# Minibinder design against a peptidase S74 domain-containing protein

The target is a peptidase S74 domain-containing protein from Agromyces.

Target sequence: MSGGYQRGSGDGLDGLVQQINEIKRRLRELEIPSGTQNASLVAQVQAKLAELTETVEELVESAMDDFYTKAEIDAKVASPGAIAPSTVTASGAISSAGSLTVAGEVRMPNVPVTILTSAYFATYGSTSDGGRIGHVPSSQRFKQDIAPATLDPATLQALQVVTFRYINAVEELGEDADQEIGLIAEEVHALGLHWLVYYDADGLPFGIKYDRLSLALLPVVQSLTNDVAAIKTLLGV

Starting binder sequence: SEEEEAAEIRRGLQAVMRNLDVLEVELEETGRRLRDAQAAAASGAASPEETVRAFRSVVRSLASILNGLTRNKSIVEELVARM

Co-folded model of the target and the binder:
């Protein structure tokens, strides 16, 4: 089907359509007489005129078969179906109801500094932040209500490091599923250490803020350092 | 005279037929150019811009041929009225 192929610019195509419509109007005005049959030269000339007029009509129709109107083009642009462009440059937002798959690198060289209000590590914002990729800054110019944290060493010492395997990994790989090491989000939550826990949309313990765990241990290490210093003084070393 | 008038009308009709024969040749050439432009477009050998330009050339030729047809039709009508 040759007729589905898009051609030309809108300005150029508009001019061509106008010319074709004028030809059609003129053809309607070019009337061939009917009436008295004269087997003479008049009949021959009139037959030739009719023949050429019909041939012009056929060529006009053939030329029209290869073009879309502006309205048809506008409709195809609005709802093109599947496309396979070599490049895409969008001046506005791109939205997809489904996933985006990129076989190569994703580069975001001019990403503005985005200050997330609630974030998990790995550069994803929480759902309250719209899931944006961004930066979580540490300068005091971005923080308020700054106060010393109260961190109970006894509570922190109750954290239990465990080994485990993910259920999905075992289902897919069986005995080949990797053994992992970490904390259990529910156990950390039960200790009251909520600031170390990610919660899902239903408010249930979901993950661990491992990037903050070293902060939790700092008071324990400081206390241990002080105790060691005290012991060394007691022993005279 | 009546003989002179009839001969003049005949020569006029014969001139119209020769004009139509020329227009027929032009129309055949225009048809070939249209077919060539359609084939180049279908194969991808012609860009969209080249295709529009070629079709515009064809349409201009068709408009010129119609001008010729219109003139010769008027001449025939004048000659017939004199018969």
């Amino acid at each position: 089907m040759s007729g589905g192929y898009q051609r030309g610019s809108g300005d150029g195509l508009d001019g061509l359509v106008q010319q074709i419509n004028e030809i059609k109007r003129r053809l309607r005005e070019l009337e061939i007489p009917s009436g008295t049959q004269n087997a003479s030269l008049v009949a021959q000339v009139q037959a030739k005129l009719a023949e050429l007029t019909e041939t012009v009509e056929e060529l006009v129709e053939s030329a029209m078969d290869d073009f879309y109107t502006k309205a048809e083009i506008d409709a195809k642009v609005a709802s093109p179906g599947a496309i396979a462009p070599s490049t895409v440059t969008a001046s506005g937002a791109i939205s997809s109801a489904g996933s985006l798959t990129v076989a190569g690198e994703v580069r975001m060289p001019n990403v503005p500094v985005t200050i997330l209000t609630s974030a998990y590590f790995a550069t994803y914002g929480s759902t309250s932040d719209g899931g944006r990729i961004g930066h979580v800054p540490s300068s005091q110019r971005f923080k308020q209500d700054i106060a010393p944290a109260t961190l109970d060493p006894a509570t922190l010492q109750a954290l239990q490091v465990v080994t485990f395997r993910y259920i999905n990994a075992v289902e897919e790989l069986g005995e080949d599923a990797d053994q992992e090491i970490g904390l259990i989000a529910e156990e950390v939550h039960a200790l009251g250490l909520h600031w170390l826990v990610y919660y899902d949309a239903d408010g249930l313990p979901f993950g661990i803020k491992y990037d903050r765990l070293s902060l939790a241990l700092l008071p324990v290490v400081q206390s241990l350092t002080n105790d060691v210093a005290a012991i060394k003084t007691l022993l005279g070393v | 005279s009546e003989e002179e008038e009839a001969a003049e009308i005949r020569r006029g009709l014969q001139a119209v037929m020769r004009n139509l024969d020329v227009l027929e040749v032009e129309l055949e050439e225009t048809g070939r150019r249209l077919r060539d432009a359609q084939a180049a477009a279908a194969s991808g050998a012609a860009s969209p811009e080249e295709t529009v330009r070629a079709f515009r050339s064809v349409v201009r030729s068709l408009a010129s041929i119609l001008n010729g047809l219109t003139r010769n039709k008027s001449i025939v009508e004048e000659l017939v009225a004199r018969m």

All structures and binding outcomes described here are computational predictions, and none comes from an assay.

## 1. Arginine 56 to tyrosine

In comparison to the parent sequence, here the starting binder, the variant carrying arginine 56 to tyrosine shows a predicted loss of affinity. Arg56, on the binder's second helix, has no consistent contact with the target. Tyrosine hydrogen-bonds to the backbone of the target's Asp11, Gly12 and Leu16 and lies against that stretch as far as Gln19. The binder's Phe55 and Lys73 also pick up contacts. These additions do not account for the loss, and arginine stays.

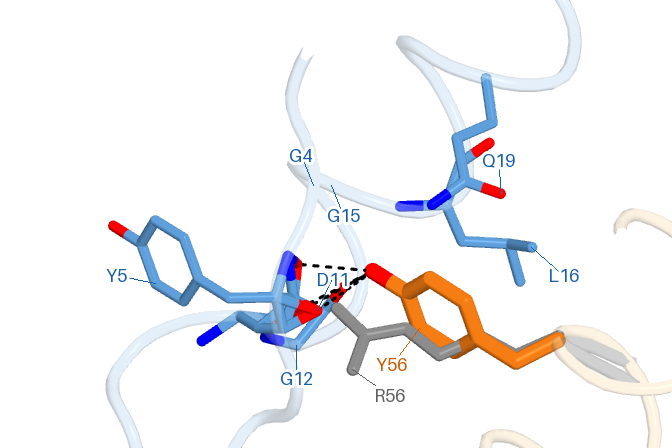
Arginine 56 to tyrosine near the target's Asp11, Gly12, Leu16 and Gln19, with the old side chain gray, the new one orange and target residues blue. Dashes in these pictures mark polar contacts in a single prediction; a bond that most other predictions lack is treated as absent in the text.

## 2. Valine 76 to proline

The effect of valine 76 to proline on predicted target engagement is a large reduction from the parent sequence. Val76, in the second helix, rests against the target's Val45, whereas the variant cannot be placed reliably on the target. Proline lacks the amide hydrogen needed for helical hydrogen bonding, so it probably distorts the helix. Valine is retained.

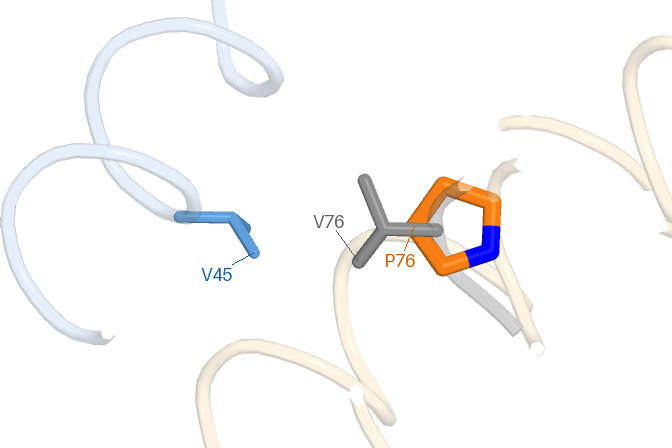
Valine 76 to proline beside the target's Val45, with the variant overlaid on the parent's pose.

## 3. Leucine 69 to tyrosine

Set against the parent sequence, leucine 69 to tyrosine is computed to be far worse. Leu69 extends from the second helix to the target's Leu49 and Leu52, and with tyrosine no dependable binding pose emerges. A rigid ring with a polar tip may fit poorly among these leucines. The mutation is discarded.

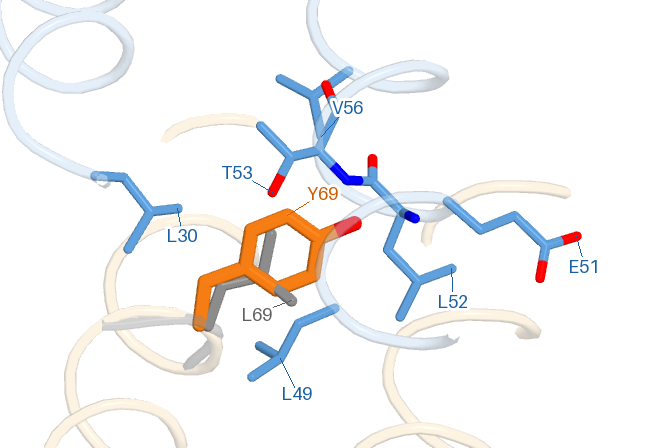
Leucine 69 to tyrosine near the target's Leu49, Leu52 and Val56, with the variant overlaid on the parent's pose.

## 4. Glutamine 38 to glycine and leucine 69 to methionine

For the variant combining glutamine 38 to glycine with leucine 69 to methionine, predicted affinity falls far below that of the parent sequence. Gln38, on the first helix, hydrogen-bonds to the target's Ser62 and Asp66, while Leu69 meets the target's Leu49 and Leu52. The variant's position on the target is uncertain. Glycine removes the hydrogen-bonding side chain and tends to weaken helices, and methionine changes the shape of a hydrophobic contact. Either could be responsible, and neither is kept.

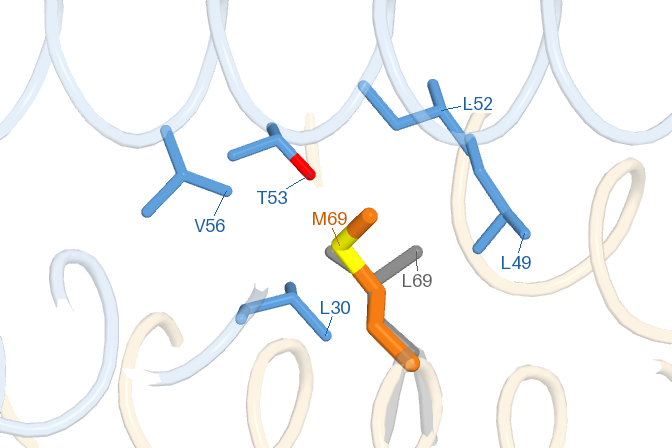
Leucine 69 to methionine near the target's Leu49, Leu52 and Val56, with the variant overlaid on the parent's pose.

## 5. Leucine 34 to methionine and phenylalanine 55 to lysine

With leucine 34 to methionine and phenylalanine 55 to lysine installed, the binder is expected to prove superior to the parent sequence. On the first helix, Leu34 touches the target's Leu59 and Ala63, and methionine keeps only Ala63. On the second, Phe55 covers the target's Ala63, Asp66 and Phe67. Lysine still lies along Phe67 and forms a salt bridge with Asp66, which loses its hydrogen bond to the binder's Gln38.

Lysine plausibly suits this spot by offering a hydrocarbon stem to the ring and a positive tip to the acid, although the variant does not separate the mutations. Both enter the parent sequence.

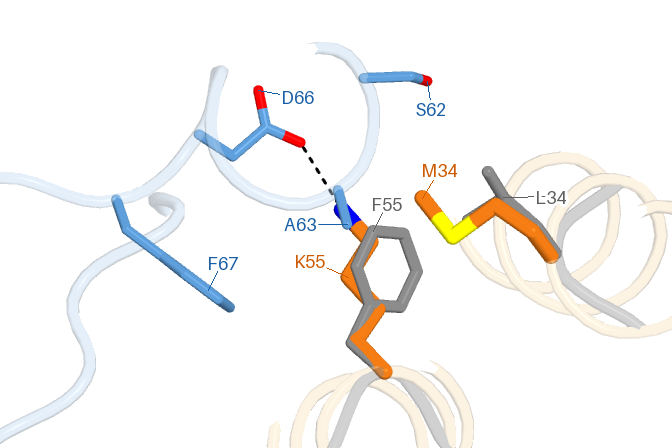
Leucine 34 to methionine and phenylalanine 55 to lysine near the target's Ser62, Ala63, Asp66 and Phe67, with the old binder overlaid on the new pose.

## 6. Alanine 6 to tyrosine and serine 74 to glutamine

The variant with alanine 6 to tyrosine and serine 74 to glutamine is dropped, as it is predicted to bind far worse than the parent sequence. Ala6, early in the first helix, makes a backbone hydrogen bond to the target's Asn38, while tyrosine only grazes Ser34 and Asn38. Position 74, on the second helix, has no lasting contact with either side chain. The binder shifts on the target, and its Leu66 leaves the target's Ile23. The bulky tyrosine may force that shift, but the glutamine cannot be ruled out.

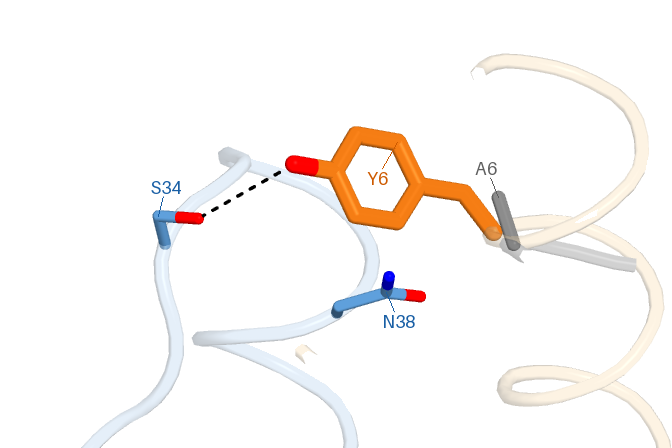
Alanine 6 to tyrosine beside the target's Ser34 and Asn38.

## 7. Arginine 10 to glutamate

Compared with the parent sequence, the binder carrying arginine 10 to glutamate shows a gain in predicted affinity. Both side chains, on the first helix, merely brush the target's Asn38 and Leu41. Elsewhere, the binder's Ala6, Leu13 and Met34 gain contacts with the target's Gln37, Asn38 and Ser62, respectively, while its Val59, Leu66 and Val76 lose some packing. The charge reversal may subtly reseat the binder, but no direct contact explains the improvement. Glu10 joins the parent sequence.

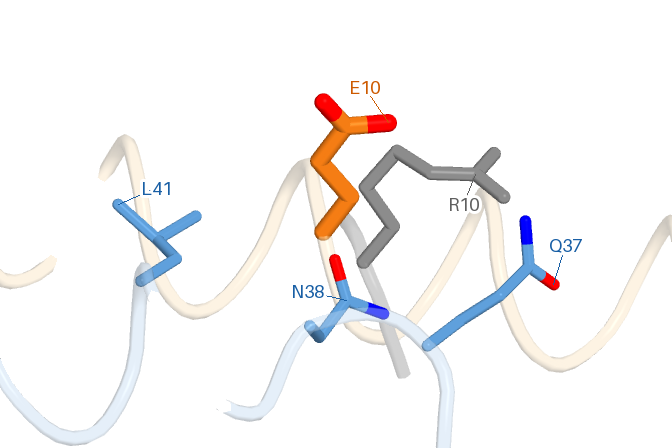
Arginine 10 to glutamate near the target's Gln37, Asn38 and Leu41.

## 8. Lysine 55 to methionine

Lysine 55 to methionine reduces modelled target engagement relative to the parent sequence. Lys55 lies against the target's Asp66 and forms a salt bridge with it, whereas methionine settles on Phe67. The binder gains a salt bridge from Asp21 to the target's Lys48 and a hydrogen bond from Thr70 to the target's Gln19. In this sequence background, those may not make up for the lost charge pair. Lysine stays.

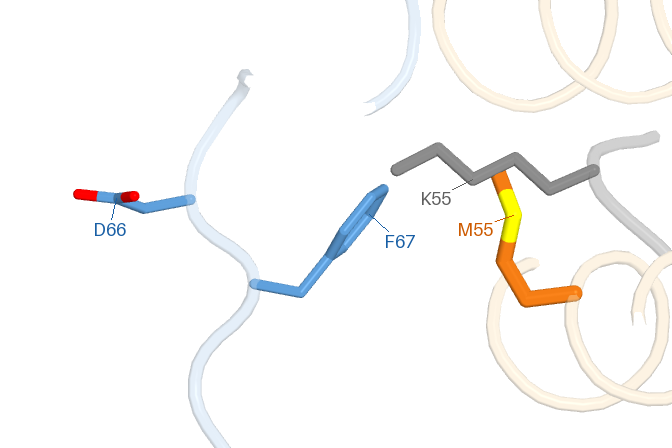
Lysine 55 to methionine beside the target's Asp66 and Phe67.

## 9. Leucine 66 to tyrosine

Measured against the parent sequence by computation, leucine 66 to tyrosine comes out worse. Leu66, on the second helix, nestles among the target's Leu16, Gln19, Ile20 and Val56. Tyrosine gives these up and only skims Ile23, suggesting that the ring does not fit the space leucine fills. The binder's neighboring Asn67 loses its hydrogen bond to the target's Gln19, and its Ala6 and Lys73 lose packing, although its Asp21 pairs with the target's Lys48. Leucine is kept.

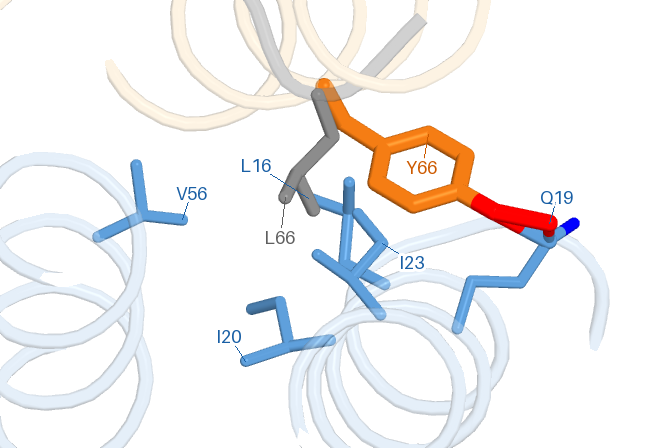
Leucine 66 to tyrosine among the target's Leu16, Gln19, Ile20, Ile23 and Val56.

## 10. Glutamate 24 to arginine

For the glutamate 24 to arginine variant, predicted affinity stays about level with the parent sequence. Glu24, on the first helix, forms a salt bridge with the target's Lys48 but also sits near the like-charged Glu51. Arginine trades that arrangement for a like-charge approach to Lys48, and both side chains rest on the target's Leu52. With opposite charges nearby, the site may have little preference for either sign. Glutamate remains.

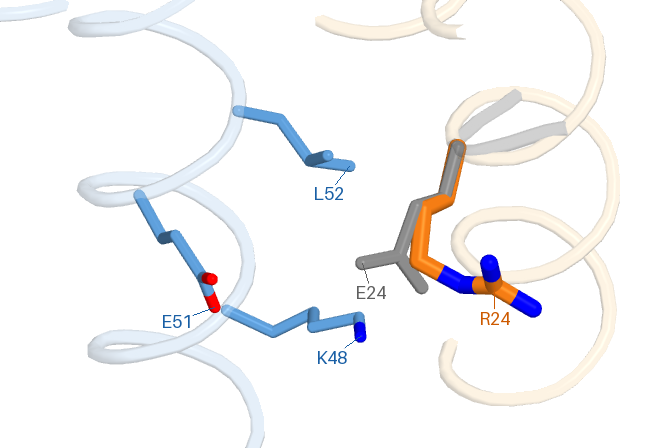
Glutamate 24 to arginine near the target's Lys48, Glu51 and Leu52.

## 11. Alanine 63 to valine

With alanine 63 to valine installed, the binder is predicted to be inferior to the parent sequence. Ala63, on the second helix, makes only slight contact with the target's Leu16. Valine presses against it more fully, but the binder's Leu66 loses the target's Val56. The branched side chain may disturb neighboring packing, and it is also less favorable in a helix. Alanine is retained.

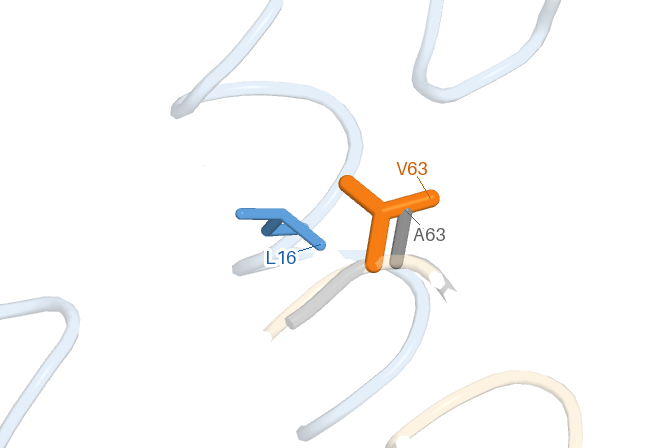
Alanine 63 to valine beside the target's Leu16.

## 12. Alanine 63 to serine

The alanine 63 to serine variant brings no clear gain or loss in predicted binding relative to the parent sequence. Like alanine, serine just reaches the target's Leu16. Taken with the valine result, this suggests that small size matters more here than polarity. The parent sequence is unchanged.

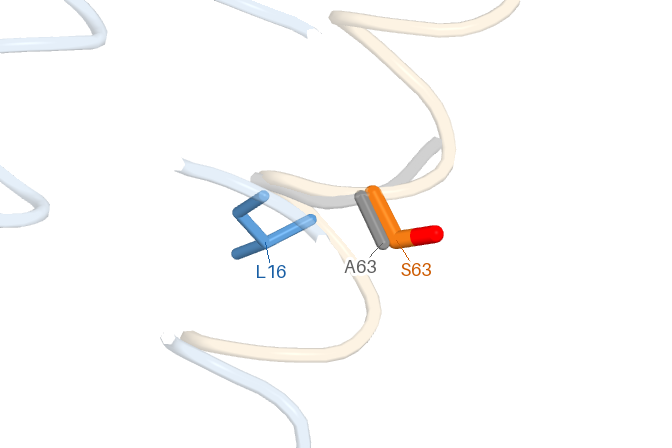
Alanine 63 to serine beside the target's Leu16.

## 13. Lysine 73 to leucine

In comparison to the parent sequence, the binder carrying lysine 73 to leucine gains predicted affinity. Lys73, on the second helix, lies against the target's Arg26, Leu27 and Leu49 and hydrogen-bonds to Gln46 and the Arg26 backbone. Leucine gives up the hydrogen bonds, keeps the packing and adds the target's Ile23. These surroundings are largely hydrophobic, so leucine probably fits better, and it avoids placing a positive charge beside the target's arginine. Leu73 is carried into the parent sequence.

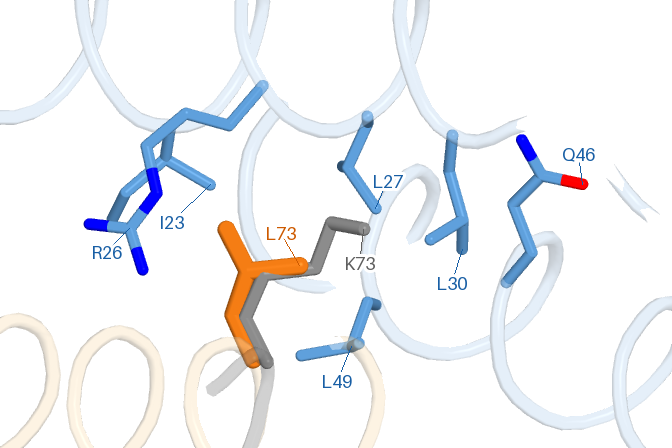
Lysine 73 to leucine among the target's Ile23, Arg26, Leu27, Gln46 and Leu49.

## 14. Methionine 34 to leucine

Methionine 34 to leucine leaves predicted target engagement comparable to that of the parent sequence. Met34 touches the target's Ser62 and Ala63, and the restored leucine touches Leu59 and Ala63. Either hydrophobic side chain seems adequate, which hints that the gain in variant 5 owes more to position 55, although the background has since changed. Methionine stays.

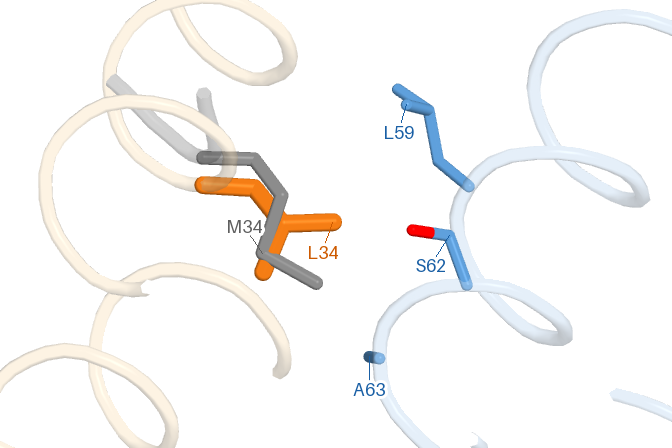
Methionine 34 to leucine near the target's Leu59, Ser62 and Ala63.

## 15. Lysine 55 to methionine

Against the parent sequence, which now includes Leu73, lysine 55 to methionine is computed to be roughly equivalent. The salt bridge to the target's Asp66 disappears, but methionine keeps Phe67 and adds Ala63, while the binder's Gln38 comes to rest against Asp66. This extra packing may offset the lost charge pair. The same mutation is unfavorable in variant 8, so the value of the salt bridge appears to depend on context. Lysine is retained.

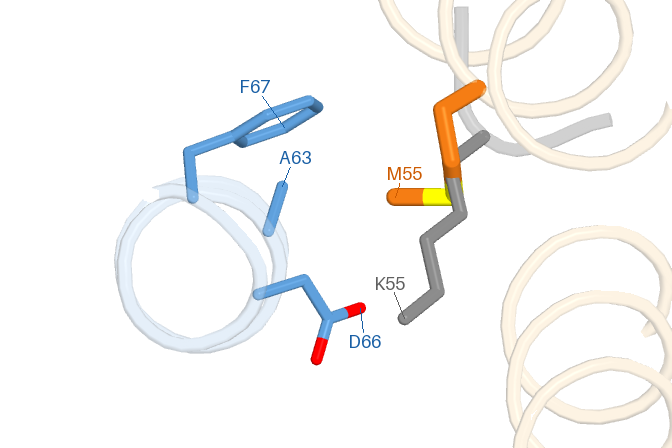
Lysine 55 to methionine near the target's Ala63, Asp66 and Phe67.

## Final design

The best design carries arginine 10 to glutamate, leucine 34 to methionine, phenylalanine 55 to lysine and lysine 73 to leucine. It is predicted to bind far better than the starting binder, with a confidently modelled interface.

Final binder sequence: SEEEEAAEIERGLQAVMRNLDVLEVELEETGRRMRDAQAAAASGAASPEETVRAKRSVVRSLASILNGLTRNLSIVEELVARM

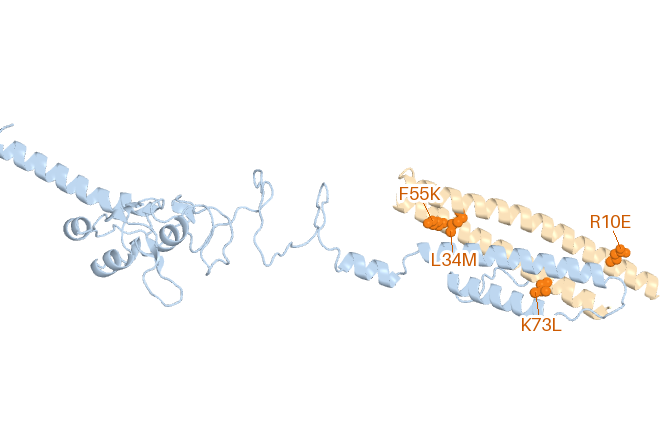
The final complex, with the target pale blue, the binder pale orange and side chains that differ from the start as orange spheres.

## What the target wants from a binder

The predictions favor a helical binder with an aliphatic face. On the first helix, Leu13, Met17, Leu20 and Leu27 follow the target's helical surface from Leu41 to Val56. On the second, Leu62, Leu66, Leu69 and Leu73 meet that same helix, and Leu66 and Leu73 also reach the target's stretch from Leu16 to Leu27. The binder's Val80 and Met83 continue the packing around the target's Val42. Among the residues tried, leucine is preferred at binder positions 66, 69 and 73, while position 34 accepts leucine or methionine.

Polar contacts border this core. The binder's Gln38 and Lys55 engage the target's Asp66, its Asn67 meets the target's Gln19, and its Ser74 and Glu77 meet the target's Arg26. Lysine at binder position 55 matches or beats methionine, position 24 tolerates either charge, and glutamate is favored over arginine at position 10 for unclear reasons. Position 63 is best kept small.

The predictions disfavor tyrosine at binder positions 56, 66 and 69, valine at 63 and proline at 76. They also disfavor Gly38 with Met69 and Tyr6 with Gln74, each tested only as a pair. Added contacts alone do not ensure better predicted binding, and side chains that fit the hydrophobic surface without disturbing their neighbors appear to do best.